User: The target is a PilZ domain-containing protein from Gammaproteobacteria, and the binder is a nanobody.

Target sequence: MDERRKYFRLKNHGEINASLDNNSIEIVEISSNGAVVVKQKTDIPKEGVLKLQIHNFIMELCYEVIRAEDNNIVLHFTKEDETNKLFLVLKRLRDERKNKT

Starting nanobody: EVQLVESGGGLVQAGESLRLSCAASGSISSIYRMGWYRQPPGKQREGVAAITIYGKITYAESVKGRFAISKANAKNTVYLQMNSLRPEDTAVYYCKVFKYLDSYWGQGTQVTVSS

Backbone model:
């Protein structure tokens, strides 16, 4: 991905669904490079694969846990080909939100 | 925004060493991870080494025992000491910074290892 691309973040308004080993994970905020998720009762794996769904689009994202806070966990998405694809999907969602007003 | 300045690349012979540096400036709060990636000629960019805000270090298997990453916290600078260089280490080396949910990339520095 070209460094000249303008990165952005999206708050989850309910369109972004995620799971880890078939367990639902609540996304608070996401970018092509990472996400803030709500902390689970049990710790999630420090590295793993997150399944993401936005409308009918589904993809898997390799992640690592980069920071744990009181209520939230910050994930870093580790594979560049996956983050490139996620950027395009999130850009489409951002554009859809602008058109709904 | 974060500005990254990479330096230390060059042409060396197999078995020699180089030290890369990457200084981060600008809006540098909440930098959670700093690291190095490389892109060999005709290949995909790959991770080399990274260090987290808490000091956790990871290495690609191909560089373990030869490369060492370190961080000078007061300077927001990460270093990559590359020892026992091989022709296979020839690549453009990129600094990457993960700040909150955003990644920032340096422009890259060429490392060429001749036999």
């Amino acid at each position: 991905m070209d460094e000249r691309r303008k990165y952005f973040r999206l708050k989850n308004h309910g369109e972004i669904n995620a799971s880890l080993d078939n367990n639902s994970i609540e996304i608070v905020e996401i970018s092509s490079n990472g996400a803030v998720v709500v902390k689970q009762k049990t710790d999630i794996p420090k590295e793993g694969v997150l399944k993401l769904q936005i409308h009918n689009f589904i993809m898997e994202l390799c992640y690592e846990v980069i920071r744990a806070e009181d209520n939230n966990i910050v994930l870093h998405f580790t594979k560049e080909d996956e983050t490139n694809k996620l950027f395009l999907v999130l850009k489409r969602l951002r554009d859809e939100r602008k058109n709904k007003t | 925004e974060v500005q990254l300045v990479e330096s230390g690349g060059g042409l060396v012979q197999a078995g020699e060493s180089l030290r890369l540096s990457c200084a981060a400036s600008g809006s540098i709060s909440s930098i959670y991870r700093m690291g190095w990636y490389r892109q060999p000629p005709g290949k995909q960019r790959e991770g080399v080494a990274a260090i987290t805000i808490y000091g956790k270090i990871t290495y690609a298997e191909s560089v373990k025992g030869r490369f060492a990453i370190s961080k000078a916290n007061a300077k927001n600078t990460v270093y990559l000491q590359m020892n026992s260089l091989r022709p296979e280490d020839t690549a453009v080396y990129y600094c990457k910074v993960f700040k909150y949910l955003d990644s920032y990339w340096g422009q890259g520095t060429q490392v060429t290892v001749s036999s």

Where does the nanobody sit?

Model: Mainly across the target's strands, around E29 to V36, E64 to R67, V74 and H76, reaching also to loop residue R9 and helical E80. Numbering is sequential along each chain, without an antibody scheme. All structures and outcomes here are computed by a predictive model, with nothing measured in a lab.

User: Taking the starting design as the reference, what do Y54E and K96N do?

Model: They are predicted to strengthen binding greatly, and this variant becomes the reference. In CDR2, E54 only grazes the target's I66, R67 and A68, much as tyrosine grazed the first two. In CDR3, N96 gives up lysine's hydrogen bond to target H76, and binder S103 loses its bond to target N33. These contacts don't explain the gain, though a more negative binder might suit the nearby target R67.

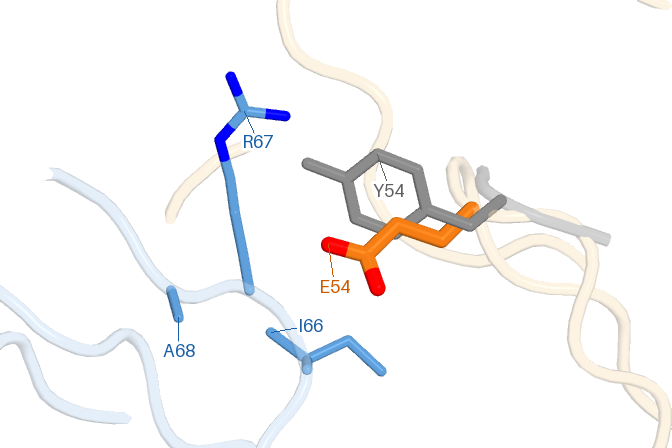
Y54E beside target I66, R67 and A68, with the old side chain gray, the new one orange and target residues blue. Throughout, dashed lines are the polar contacts of just the one model drawn; the discussion ignores those that don't recur across predictions.

User: What about R33Q with L101A?

Model: Predicted binding weakens sharply, with no reliable placement of the nanobody. In the reference, CDR1's R33 forms a salt bridge with target E64, while CDR3's L101 lies against target R9, E29, I30 and G34 to V36. Removing both a charge and a hydrophobic anchor plausibly costs too much.

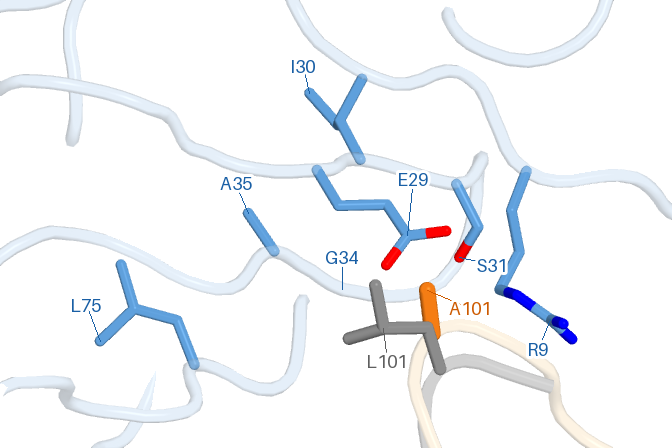
L101A laid onto the earlier design's pose, near target R9, E29, I30, S31, G34 and A35.

User: And T52R with L101I?

Model: This pair is predicted to strengthen binding considerably and is carried into the new reference. T52 in CDR2 simply rested against target I66. The longer, positive arginine keeps that contact, adds a salt bridge to E64 and hydrogen-bonds to the V65 backbone. I101 retains its backbone bond to target S31 and trades side contact with V36 for S31. Arginine's additions seem the likelier cause, but neither substitution is tested alone.

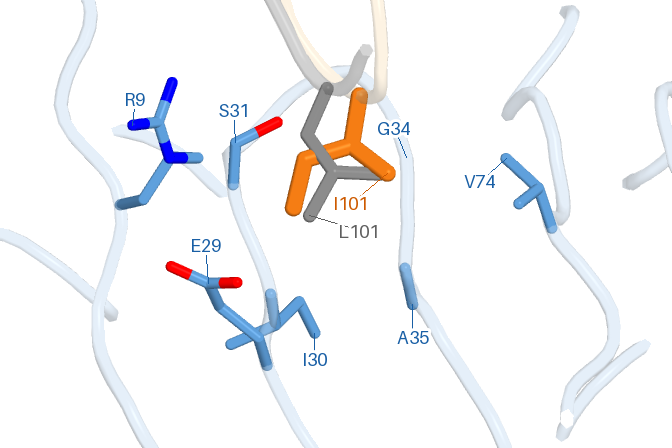
L101I among target R9, E29, I30, S31, G34 and A35.

User: How do R52E and F98I fare?

Model: The variant is predicted to weaken binding, so the reference stays. E52 has no lasting contact and may be repelled by target E64. In CDR3, the smaller I98 still reaches target I66 and H76 but loses the ring's contacts with N33 and G34.

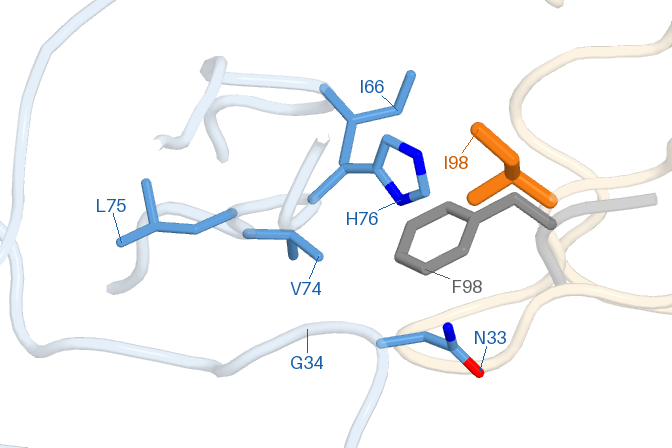
F98I near target N33, G34, I66 and H76.

User: Suppose we take F98Y and S103N.

Model: A large weakening of binding is predicted. Y98 gains hydrogen bonds to the target backbone at N33 and L75 but loses contact with G34, and N103 touches target N33 as serine did. Burying a hydroxyl may cost more than its bonds repay, though the contacts don't settle the cause.

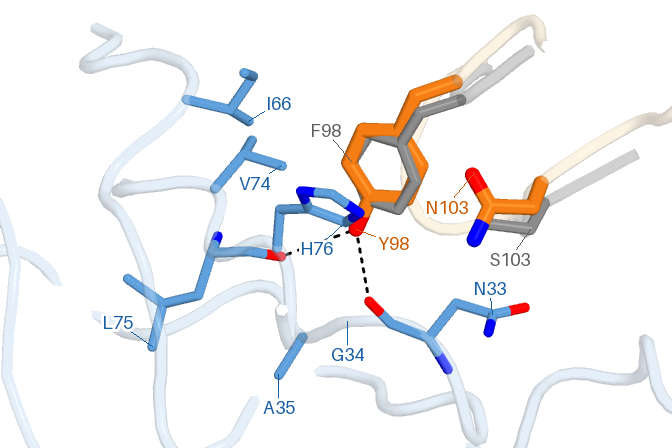
F98Y and S103N with target N33, G34, I66, L75 and H76.

User: What happens with F98I and Y100G?

Model: Binding is expected to weaken severely, and the model cannot dock the variant with confidence. The reference's Y100, in CDR3, lies against target R9, E29 and V36 and hydrogen-bonds to E29. Glycine removes that side chain and may loosen the loop, just as the neighboring ring at 98 also goes.

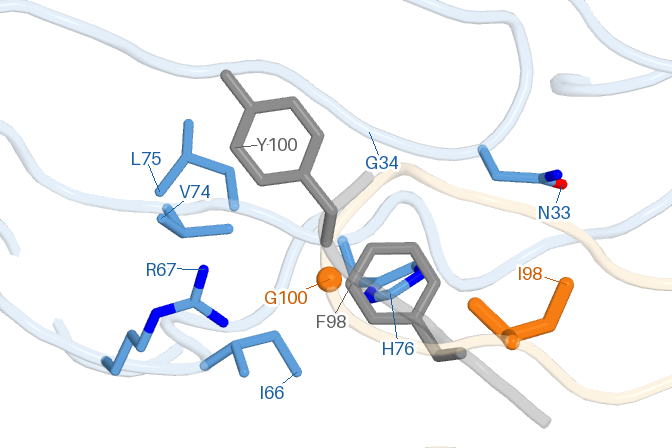
F98I and Y100G with target N33, G34, I66, V74 and H76.

User: And F98L with Y100H?

Model: These too are predicted to weaken binding greatly, leaving the pose uncertain. Leucine is hydrophobic but lacks the flat face F98 offers target I66 and H76. Histidine is shorter than tyrosine and may not reach target E29.

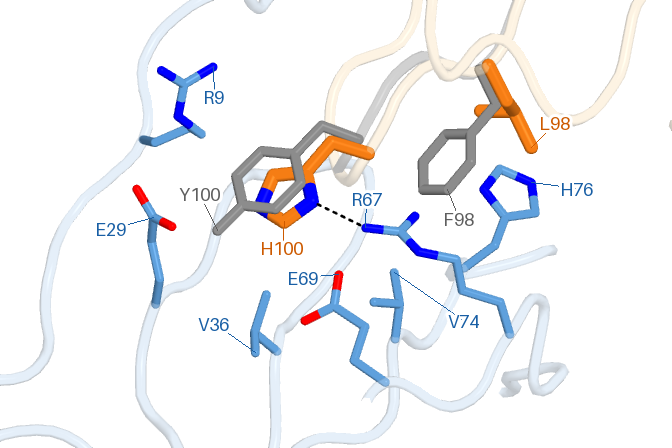
Y100H and F98L with target R9, E29, V36, V74 and H76.

User: What do F98W and I101L give?

Model: Much weaker predicted binding. L101 recovers the contacts it had in earlier references. W98 hydrogen-bonds to target H76 but loses N33 and G34, while binder Y32 loses touch with target V74, and binder R33 with I66 and H76. The larger ring may displace its neighbors, although the return to leucine could contribute.

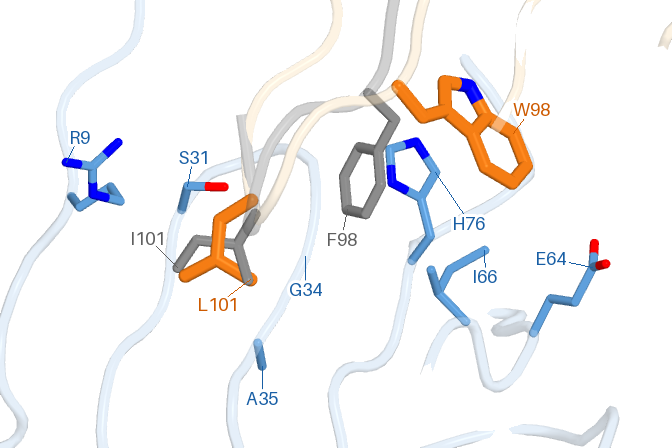
I101L and F98W with target R9, S31, G34, A35, I66 and H76.

User: How about Y100A and S103G?

Model: The prediction is a steep weakening of binding, without a dependable structure. Alanine cannot supply tyrosine's ring or its bond to target E29, and glycine removes the small side chain that touched target N33. Either loss could unsettle CDR3.

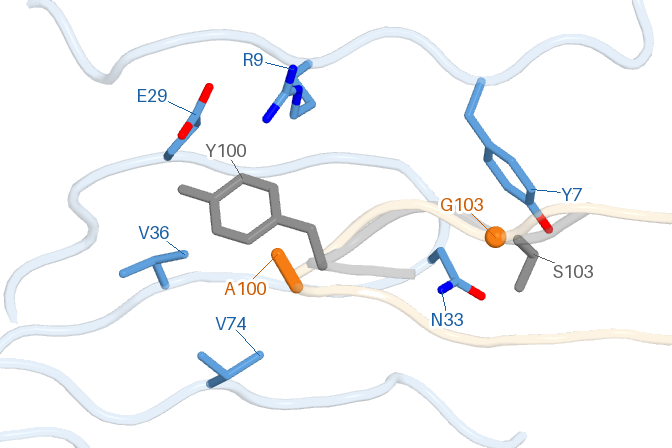
Y100A and S103G near target R9, E29, N33 and V36.

User: What is the effect of R33F with Y100W?

Model: Together they are predicted to weaken binding substantially. F33 still meets target I66 and H76 but cannot form the E64 salt bridge. W100 keeps target R9 and V36 but loses E29, hydrogen bond included. Aromatic bulk apparently does not replace these polar pairings.

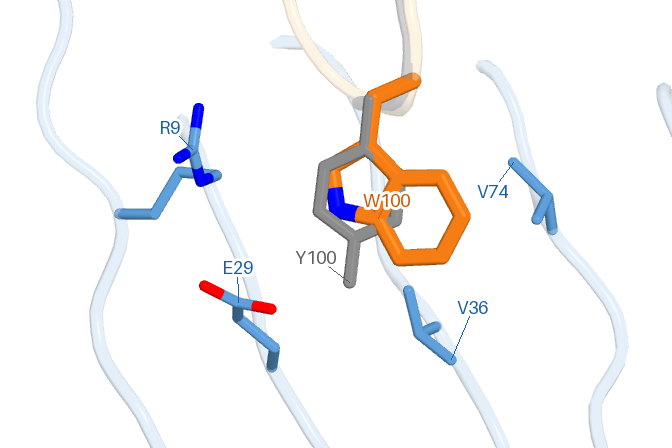
Y100W beside target R9, E29, V36 and V74.

User: And R52N with F98I?

Model: Modelled binding weakens. N52 makes no persistent contact, and I98 again loses target N33 and G34. A neutral residue at 52 fares about as glutamate did, so repulsion isn't needed to explain that result. The missing arginine, the shared F98I or both could be responsible.

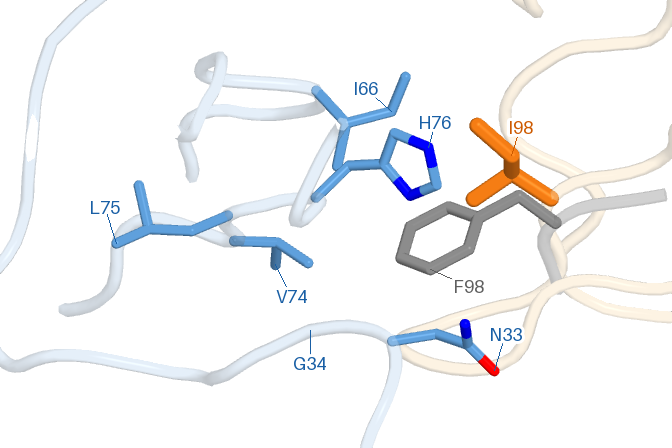
F98I with target N33, G34, I66, V74 and H76.

User: What follows from Y100V and S103T?

Model: They are predicted to weaken binding by a wide margin. V100 only brushes target R9, V36 and V74, with no bond to E29. T103 keeps target N33 and adds Y7, which seems small compensation for the lost tyrosine.

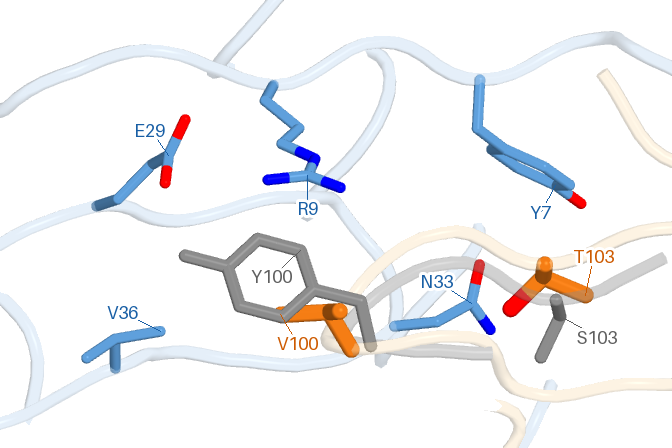
Y100V and S103T with target Y7, R9, E29, N33 and V36.

User: What about Y32F and F98W?

Model: Predicted binding becomes far weaker, and no trustworthy pose emerges. The reference's Y32, in CDR1, rests against target I66, R67 and V74. Phenylalanine removes only its hydroxyl, so crowding by W98 is a plausible cause, but the two effects can't be separated.

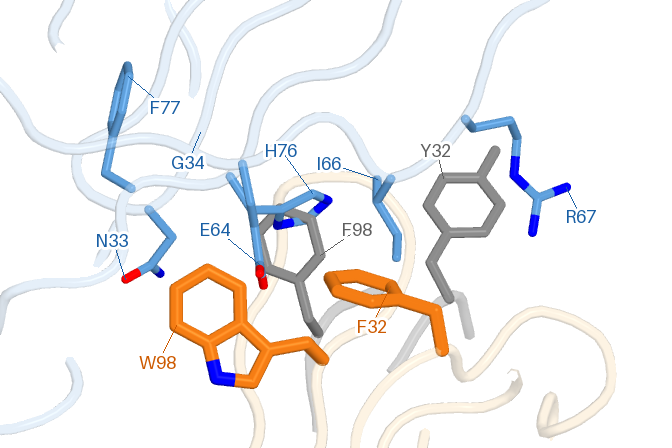
F98W and Y32F near target N33, G34, I66, R67 and H76.

User: How does R33T with I53M compare?

Model: It is predicted to weaken binding. The short, neutral T33 loses the salt bridge to target E64 and the H76 contact, and hardly reaches I66. M53 in CDR2 loses only a faint contact with target R67, so position 33 probably matters more.

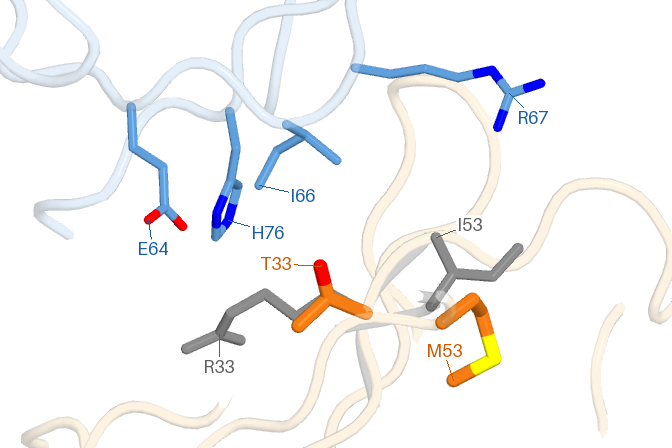
R33T and I53M with target E64, I66, R67 and H76.

User: And I101H with D102R?

Model: A major weakening of binding is expected, with the nanobody's placement unresolved. Histidine puts a polar ring where isoleucine fitted against target I30, G34 and A35. Binder D102 formed a salt bridge with target R9, which an arginine would presumably repel.

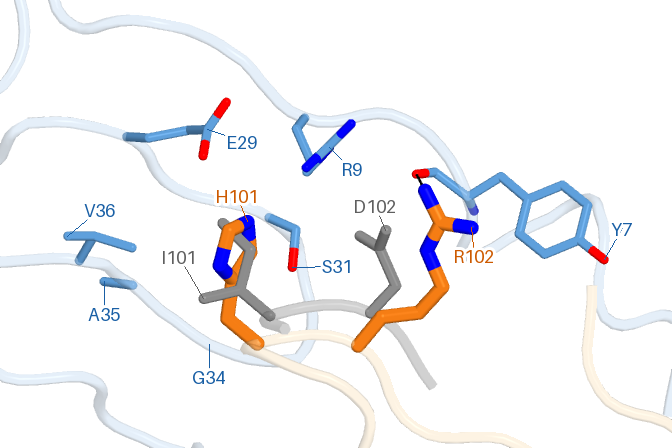
I101H and D102R with target R9, E29, S31, G34 and A35.

User: What do R52I and Y100Q do?

Model: Binding is predicted to weaken markedly. I52 keeps target I66 but loses the links to E64 and the V65 backbone. Q100 hydrogen-bonds to target R9 while letting go of E29 and V36. One new bond apparently can't offset losses on both loops.

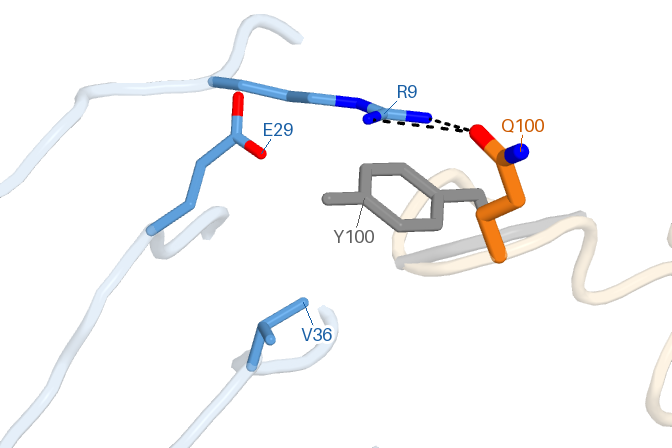
Y100Q beside target R9, E29 and V36.

User: And F98H with Y100M?

Model: The model predicts greatly weakened binding and finds no convincing pose. Histidine brings polarity to F98's spot against target I66, and methionine lacks the hydroxyl Y100 offers target E29. Both probably fit less well.

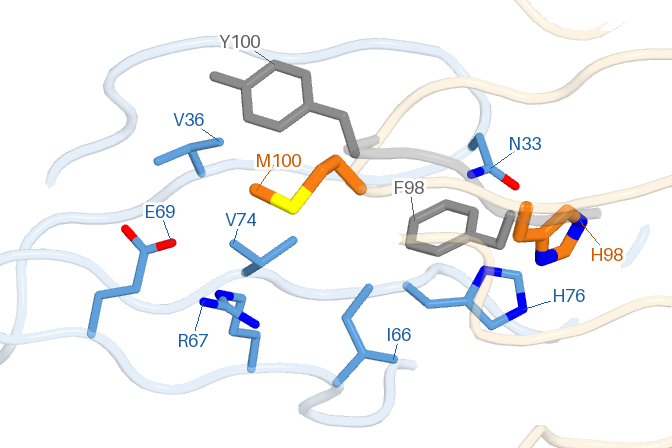
F98H and Y100M with target N33, V36, I66, V74 and H76.

User: Which design is best overall, and what does this target want?

Model: The best carries T52R, Y54E, K96N and L101I. Its modelled interface is confident, and it is predicted to bind far more strongly than the start.

Final nanobody: EVQLVESGGGLVQAGESLRLSCAASGSISSIYRMGWYRQPPGKQREGVAAIRIEGKITYAESVKGRFAISKANAKNTVYLQMNSLRPEDTAVYYCNVFKYIDSYWGQGTQVTVSS

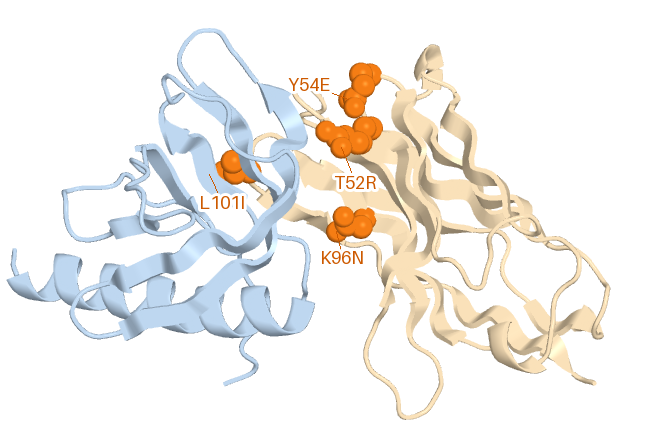
The whole final complex, with the target pale blue, the binder pale orange and side chains that differ from the start as orange spheres.

The predictions favor a close-fitting CDR3: phenylalanine at 98 against target N33, G34, I66 and H76, tyrosine at 100 to cover R9 and V36 and bond to E29, and a branched hydrophobic residue such as isoleucine at 101 beside I30, S31, G34 and A35. Binder Y32 adds a ring against target I66, R67 and V74, and S103 a small side chain beside N33.

Around this core they favor complementary charges: arginines at binder 33 and 52 for target E64, D102 for target R9, and framework R45, never varied, for target E80. E54 and N96 belong to the favored design, although contacts don't show why.

They argue against removing those charge pairs, shrinking position 101 or making it polar, and replacing F98 or Y100, even with other aromatics. Because substitutions always come in pairs, these preferences for individual positions remain inferences.